# Antibody variants against a bacterial RidA family protein

The target was a bacterial RidA family protein: MQQRIPVITPEAPAAIGPYSQAVRTDSFLFTSGIIPIDIQTGGISEGSIEEHAHLVFRYLSAVAEAAGTCLARAVKVTIFLTDIAHFQQVNAVYTQYFNEPYPARTALQVAALPKGAMIEVEAVILL

The starting antibody Fv, with its heavy (HC) and light (LC) chains each numbered sequentially: VH: QVQLQQSGPRLVRPSQTLSLTCAISGDSITRRYAAWSWIRQSPSRGLEWLGRTTYVPYWVNKYAVSVESRITVNPDTSRNQFTLQLNSVTPEDTALYYCARTSATPRKWFVIQYWGQGTLVTVSS VL: QSALTQPASVSGSPGQSITISCTGTSSDVKGIIFVHWYQQHPDKAPKVLLYEGKKRASGVSSRFSGSKSGNTASLTISGLQAEDQADYHCQSLGPGQRIVFGGGTKLTVL

The two are predicted to dock like this:
């Protein structure tokens, strides 16, 4: 029977509801969708879409490290945007956090994200 | 308080291996969200980050592209220290070498927080 | 050539304000959003001054401030003092979270 182990770190937005920041299995880490929360205020951080993307990818990195892995081992990344016109700006930031071989990736526009966020990202990462 | 103490030879001949050691006090080399870096400085190149090692229940290394074929950064958990090995040196490797602790926290993303005292290494016949 | 371009030198008189620029010049660092600034006095290791473009490190005077516009980050020193004479370095990240520095700027206080 495969284990399901929750991951917790103070370096990423705390889970404030019935979810974990991430769950690790024997082979993979599954992260929650991460939005650009300012940990000190609990609200969405001020800034541009690029600043929000940076913050989200840094939170993903912190969750990966808490689980004993790193972003370089990502196999799937999903990017949710409230405005797909931001994708090119987000992609410019993304290239600073990921290298070949790149994870599989989906990017899509959604009607809304929690707390009025412009971006949310989730990942599946090898352990 | 965190202190980084460097040691190693100050003169290395061309084609040999440059080896430097950085001893850590007031901190653990396995500290979460920290990276242990080597940086050098020369008049012609300014500051140049060479590489780092990070503990994520195993050691993960990252190196600057310019030296990645020649460099190794080795942690030593039992001695709480890390080393730089740079193979096949030339006079262009003459520089002031620093070890450093680099943050990997989201709020201080790759800020270089603590620096060693510096070691001037000359590569010459 | 460095992926981050800084002026080689700047000068100012005591009491004046000066600005040091840091511009991304390659595809690897285009769209600089976050830069760290270091002050380095002669014969000493660099010391973090500002991080994330504008947040001051502990003990750093409010005379030091940072800003950005496009792919250029700026460090401004107001009320210039003799002790501000030093080298100033900007730092960002390239691909794979590799650290990159600007070429450095020598500030002379006249």

Binding was never measured; all structures and outcomes here are computational predictions.

1. Changing HC valine 56 to serine and LC phenylalanine 34 to histidine made predicted binding far weaker than in the starting design, which remained the current lead. HC Val56 had rested against target Glu65, Gly68 and Thr69, and LC Phe34 against target Glu51 and His54. The variant could not be placed reliably on the target, so its contacts were unknown, and this design alone could not separate the two edits.

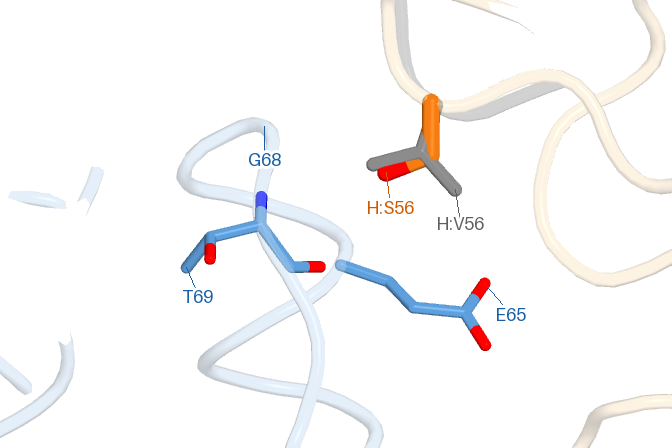
HC valine 56 to serine, overlaid on the earlier pose, with the old side chain gray, the new one orange, and target Glu65, Gly68 and Thr69 blue. Throughout, dashed lines are the polar contacts of just the one model drawn; the text follows the consensus of the predictions, so the two can differ.

2. HC tyrosine 58 to glutamate was expected to enhance affinity, and this design became the current lead. The tyrosine had only grazed target Gly68, Thr69 and Arg73, and the glutamate made no lasting contact. Elsewhere, HC Arg32 gained packing against target Ala66, while HC Val56 lost its contact with target Glu65. Removing a bulky ring may have let the loops settle differently, but no direct interaction explained the gain.

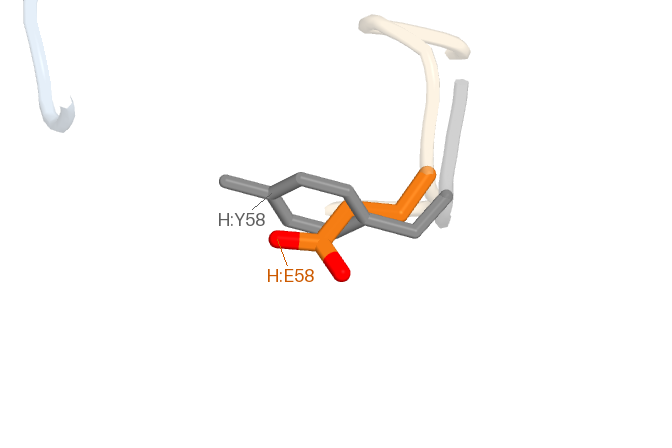
HC tyrosine 58 to glutamate, with the old binder overlaid on the new pose and no target residue near enough to draw.

3. HC arginine 32 to leucine, with LC phenylalanine 34 to methionine, was predicted to impair binding severely, and both edits were dropped. HC Arg32 had packed against target Ala66 and hydrogen-bonded to its backbone, while LC Phe34 had lain against target His54 and Arg58. A leucine side chain cannot make that hydrogen bond, and methionine lacks a flat ring. Either loss could have mattered, but there was no trustworthy model of the complex to examine.

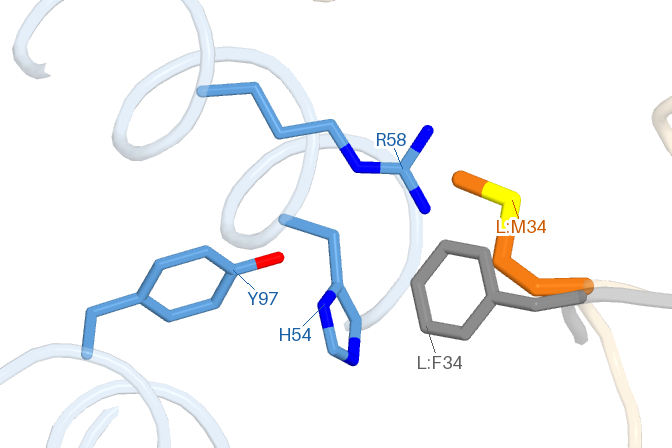
LC phenylalanine 34 to methionine, overlaid on the earlier pose beside target His54, Arg58 and Tyr97.

4. The design combining HC arginine 32 to glycine with HC tyrosine 33 to leucine was inferior by the score and was set aside. HC Gly32 lost the arginine's hold on target Ala66 and merely brushed Glu65. HC Leu33 still packed against target Glu11, Ala62 and Glu65, but lacked the tyrosine's hydrogen bonds to Thr9 and the Ala62 backbone. Both edits removed polar contacts from CDR-H1, so either could have contributed.

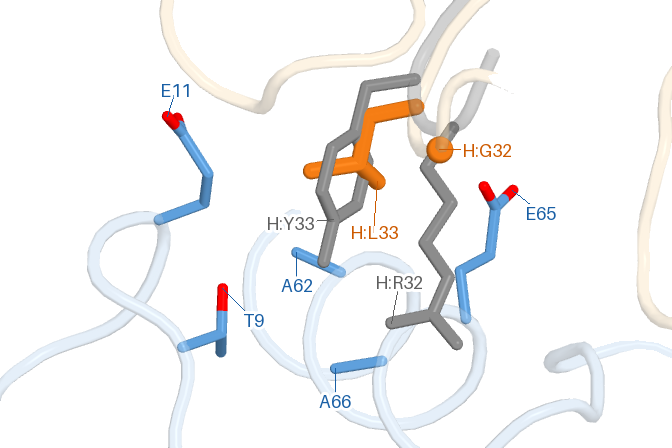
HC tyrosine 33 to leucine and arginine 32 to glycine, with target Thr9, Glu11, Ala62, Glu65 and Ala66.

5. With HC threonine 54 to histidine and LC isoleucine 99 to leucine, predicted binding was stronger, and both edits entered the current lead. HC Thr54 had made no stable contact, whereas the longer histidine hydrogen-bonded to target Glu65. HC Val56 also regained its packing on that glutamate. LC residue 99 had no persistent contact in either form, which made the histidine the likelier cause, although it was not tested alone.

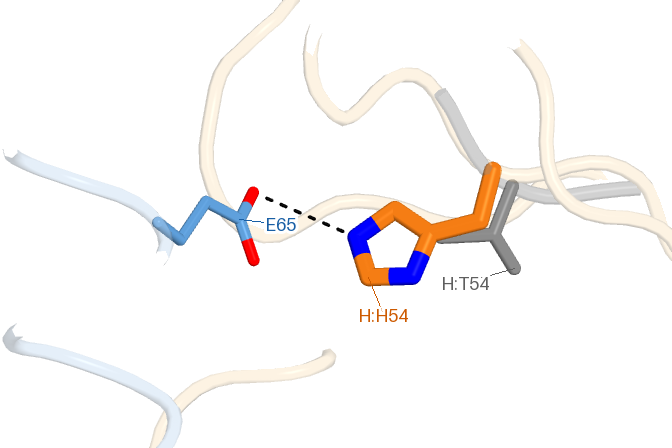
HC threonine 54 to histidine, shown with target Glu65.

6. HC tryptophan 109 to aspartate was expected to reduce affinity sharply and was rejected. The tryptophan, in CDR-H3, had lain against Arg58, Ser61 and Tyr97 on the target's helices, and without it no dependable binding position emerged. Aspartate might seem a natural partner for target Arg58, but the result suggested that this site needed a broad packing surface more than a negative charge.

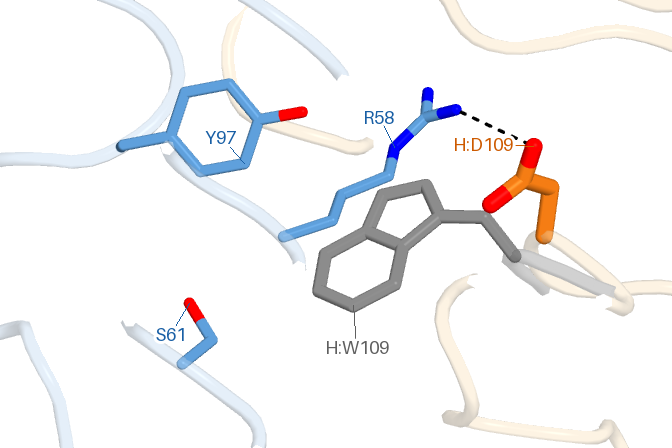
HC tryptophan 109 to aspartate, with target Arg58, Ser61 and Tyr97.

7. Editing HC tyrosine 33 to histidine was expected to hurt binding, so the tyrosine stayed. Histidine kept the packing on target Ala62 and Glu65 and added a hydrogen bond to Glu65. However, it lost the contact with target Glu11 and the bonds to Thr9 and the Ala62 backbone, while HC Arg32 stopped packing on target Ala66. The shorter ring probably could not reach the partners of tyrosine's hydroxyl.

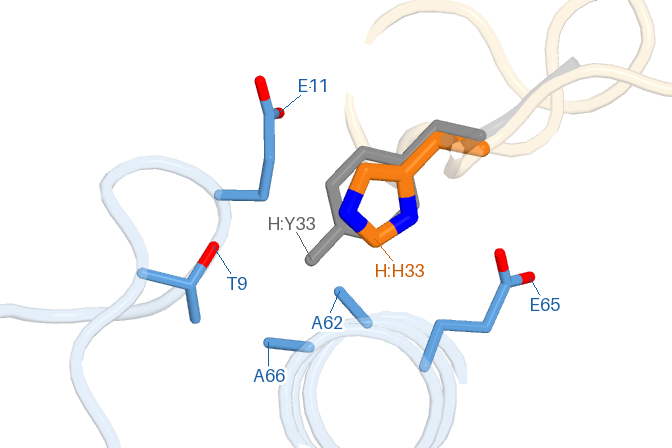
HC tyrosine 33 to histidine, among target Thr9, Glu11, Ala62, Glu65 and Ala66.

8. HC glutamate 58 to glutamine left predicted binding essentially unchanged, and the current lead kept its glutamate. Both side chains only skimmed target Arg73. Glutamine is similar in size but neutral, so the gain in design 2 probably owed more to removing tyrosine than to adding a charge.

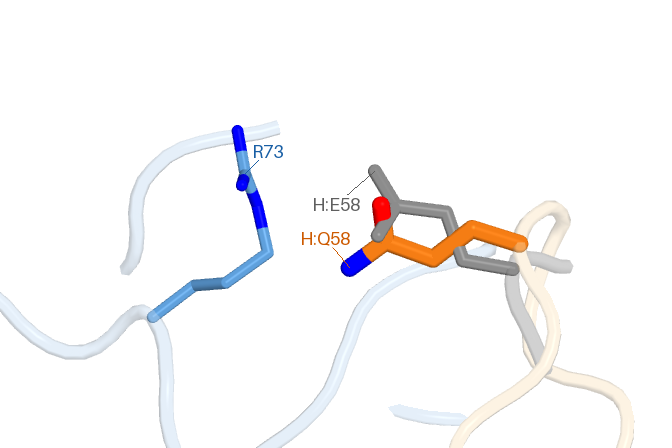
HC glutamate 58 to glutamine, near target Arg73.

9. LC phenylalanine 34 to histidine was about level by the score and was not adopted. Phenylalanine had contacted target Glu51 and His54, whereas histidine lay against His54 and Arg58. LC Gln97 gained a hydrogen bond between its backbone and that of target Gln96, and HC Val56 lost contact with target Cys70. One flat ring apparently stood in for another. This pointed to HC valine 56 to serine as the likelier problem in design 1, though the surrounding sequence had since changed.

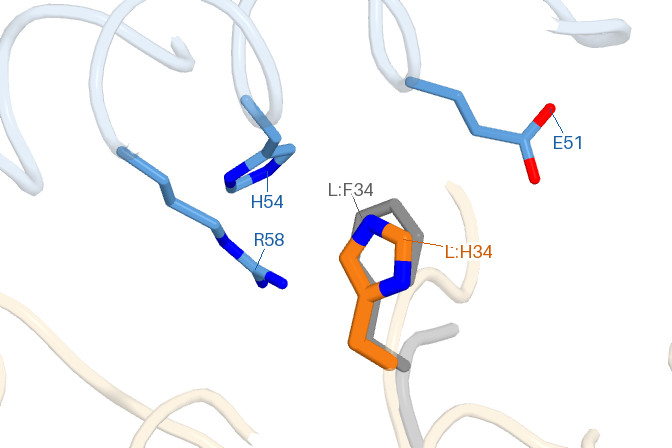
LC phenylalanine 34 to histidine, with target Glu51, His54 and Arg58.

10. HC proline 57 to glycine was predicted to improve binding and was carried into the current lead. The proline had packed against target Gly68, which the glycine scarcely reached, but nearby HC His54 gained packing against target Glu65. Proline restricts the backbone, while glycine allows it many more conformations. That freedom may have let CDR-H2 fit the target better, even at the cost of a local contact.

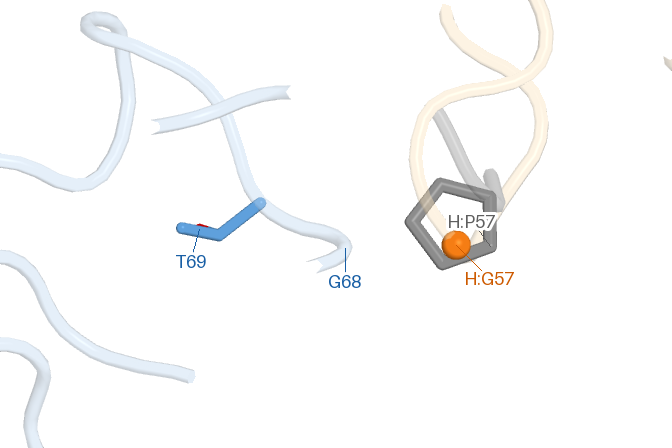
HC proline 57 to glycine, beside target Gly68 and Thr69.

11. After HC proline 106 to valine, predicted binding was weaker, and the proline was retained. From CDR-H3 it had nestled among target Glu11, Arg58, Tyr59 and Ala62. Valine preserved the backbone hydrogen bond to target Arg58 and added one to Glu11, but packed only against Arg58 and Tyr59. Here the fit of the compact ring, and perhaps its rigidity, seemed to be worth more than an extra hydrogen bond.

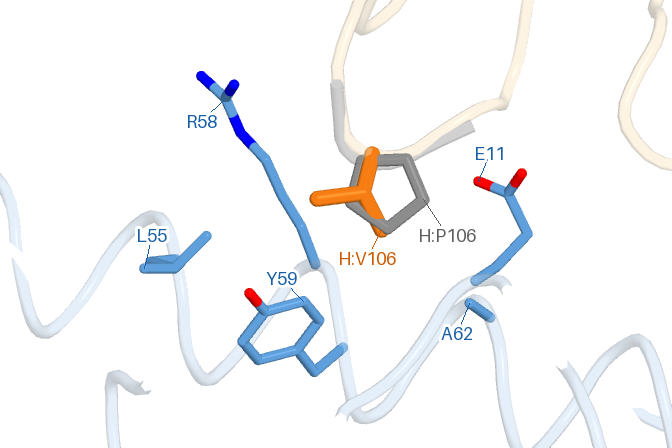
HC proline 106 to valine, with target Glu11, Leu55, Arg58, Tyr59 and Ala62.

12. Changing HC tyrosine 55 to leucine made no appreciable difference to expected affinity, and the current lead stood. Both residues made only glancing contact with target Glu65. A salt bridge that had by then formed between HC Glu58 and target Arg73 disappeared in the variant. As in design 8, that charge pairing appeared to contribute little.

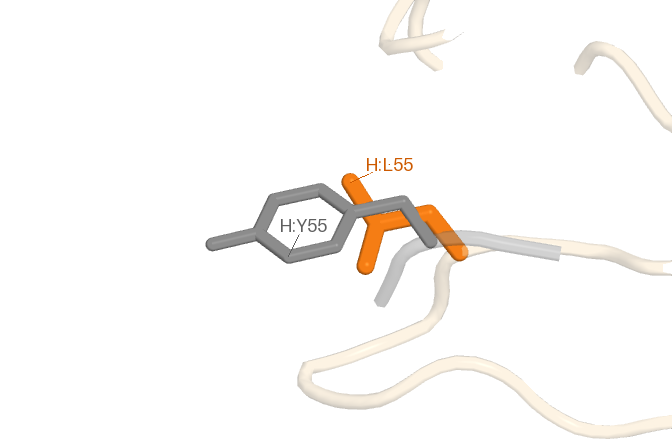
HC tyrosine 55 to leucine, with no target residue close enough to show.

13. HC tyrosine 33 to arginine was expected to reduce affinity greatly and was discarded. Arginine kept only the packing against target Glu11, giving up all the tyrosine's contacts with Thr9, Ala62 and Glu65. The losses spread: HC Arg32 no longer packed on target Glu65 and Ala66, nor HC His54 on Glu65. Despite two nearby target glutamates, a flexible, positively charged side chain seemed unable to replace a ring that may also have steadied its neighbours.

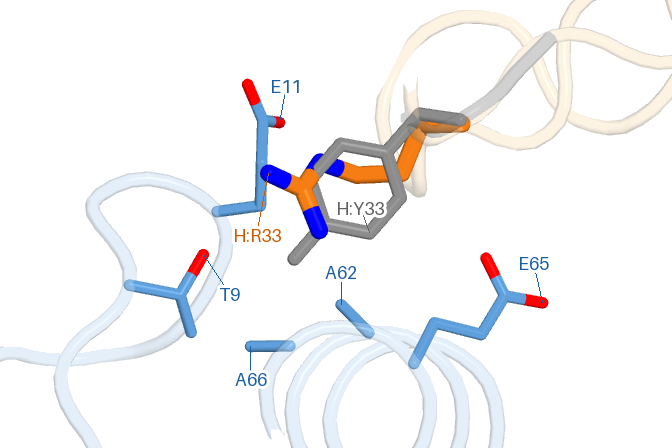
HC tyrosine 33 to arginine, with target Thr9, Glu11, Ala62, Glu65 and Ala66.

14. Pairing LC glutamate 52 to arginine with LC glycine 96 to alanine gave a design far inferior by the score, and neither edit was kept. LC Glu52 had formed a salt bridge with target Arg58, while LC Gly96 had lightly touched target Gln96 and Asn99. The variant's placement was too uncertain to interpret. The reversed charge could have repelled target Arg58, but adding a side chain at LC position 96 could also have strained CDR-L3.

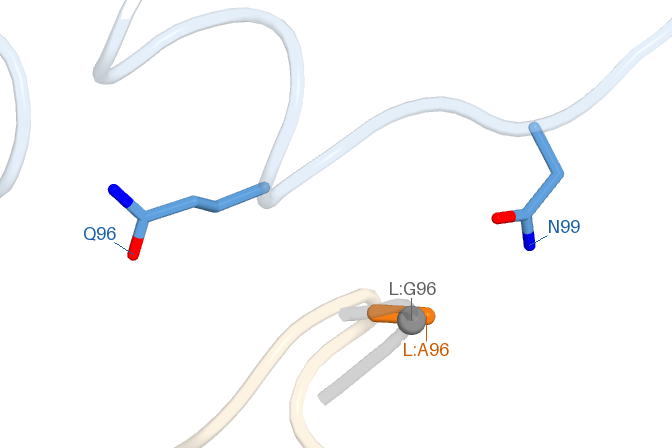
LC glycine 96 to alanine, near target Gln96 and Asn99.

15. LC glutamate 52 to histidine, together with LC glycine 96 to serine, made predicted binding much weaker, leaving the current lead in place. Neither new residue held a contact, so the salt bridge to target Arg58 was gone, and the antibody shifted on the target. HC His54 lost its packing on target Glu65, HC Pro106 its backbone bond to target Arg58, and LC Gln97 its bond to the backbone of target Gln96. Loss of the salt bridge could explain both this design and the previous one, but so could loss of the glycine.

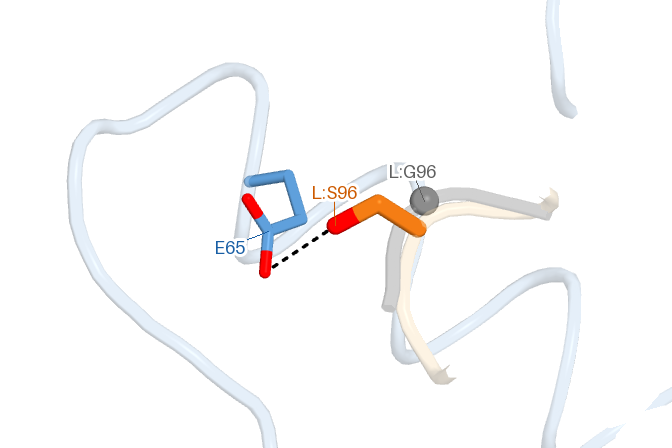
LC glycine 96 to serine, with the old binder overlaid on the new pose and target Glu65 drawn.

16. HC tyrosine 33 to histidine, now in a design carrying HC Gly57, was predicted to impair binding and was not kept. This time histidine preserved the packing on target Glu11, Ala62 and Glu65, and again added a hydrogen bond to Glu65. The bonds to target Thr9 and the Ala62 backbone were still missing, which strengthened the inference that tyrosine's hydroxyl mattered.

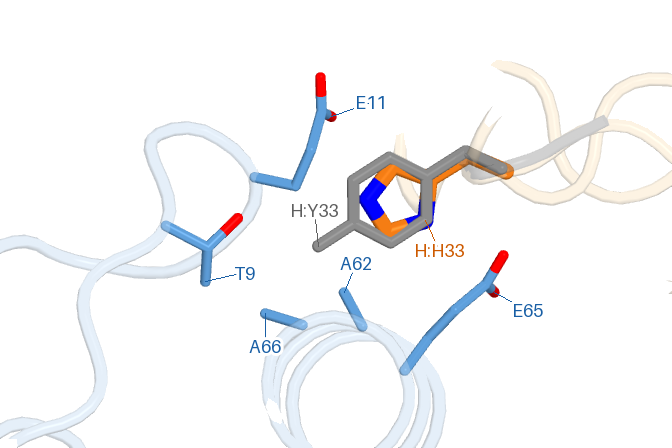
HC tyrosine 33 to histidine, shown against target Thr9, Glu11, Ala62, Glu65 and Ala66.

Design 10 was the best overall, with predicted binding far stronger than that of the start and a confidently modelled interface. It carried HC threonine 54 to histidine, HC proline 57 to glycine, HC tyrosine 58 to glutamate and LC isoleucine 99 to leucine.

Its sequence was: VH: QVQLQQSGPRLVRPSQTLSLTCAISGDSITRRYAAWSWIRQSPSRGLEWLGRTHYVGEWVNKYAVSVESRITVNPDTSRNQFTLQLNSVTPEDTALYYCARTSATPRKWFVIQYWGQGTLVTVSS VL: QSALTQPASVSGSPGQSITISCTGTSSDVKGIIFVHWYQQHPDKAPKVLLYEGKKRASGVSSRFSGSKSGNTASLTISGLQAEDQADYHCQSLGPGQRLVFGGGTKLTVL

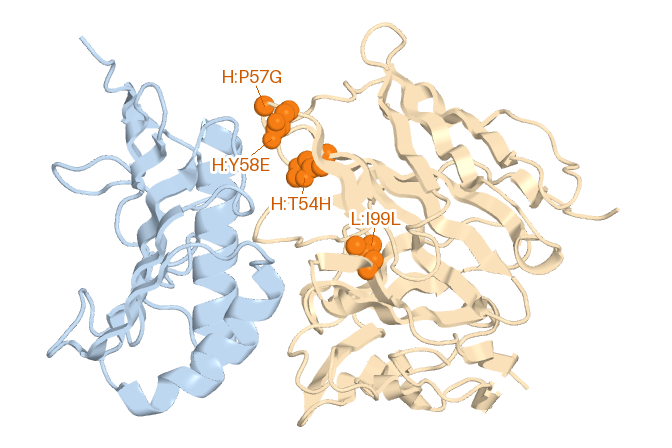
The whole final complex, with the target pale blue, the binder pale orange and the side chains that differ from the start as orange spheres.

Against this target, the predictions favored a binder that gripped the helical surface around Arg58 and Glu65. Single edits gave the clearest support to tyrosine at HC 33, for packing and hydrogen bonding, compact proline at HC 106, and the broad ring of tryptophan at HC 109. Flexible glycine was preferred to proline at HC 57. Paired edits suggested, less firmly, a hydrogen-bonding histidine at HC 54, nonpolar valine at HC 56, arginine at HC 32, glycine at LC 96, and an acidic residue at LC 52 facing target Arg58.

There was room for phenylalanine or histidine at LC 34, tyrosine or leucine at HC 55, and glutamate or glutamine at HC 58. The predictions argued against tyrosine at HC 58, against replacing LC Glu52 and Gly96 together, and against trading the well-packed rings at HC 33 and 109 for charged side chains, even where the target offered an opposite charge nearby.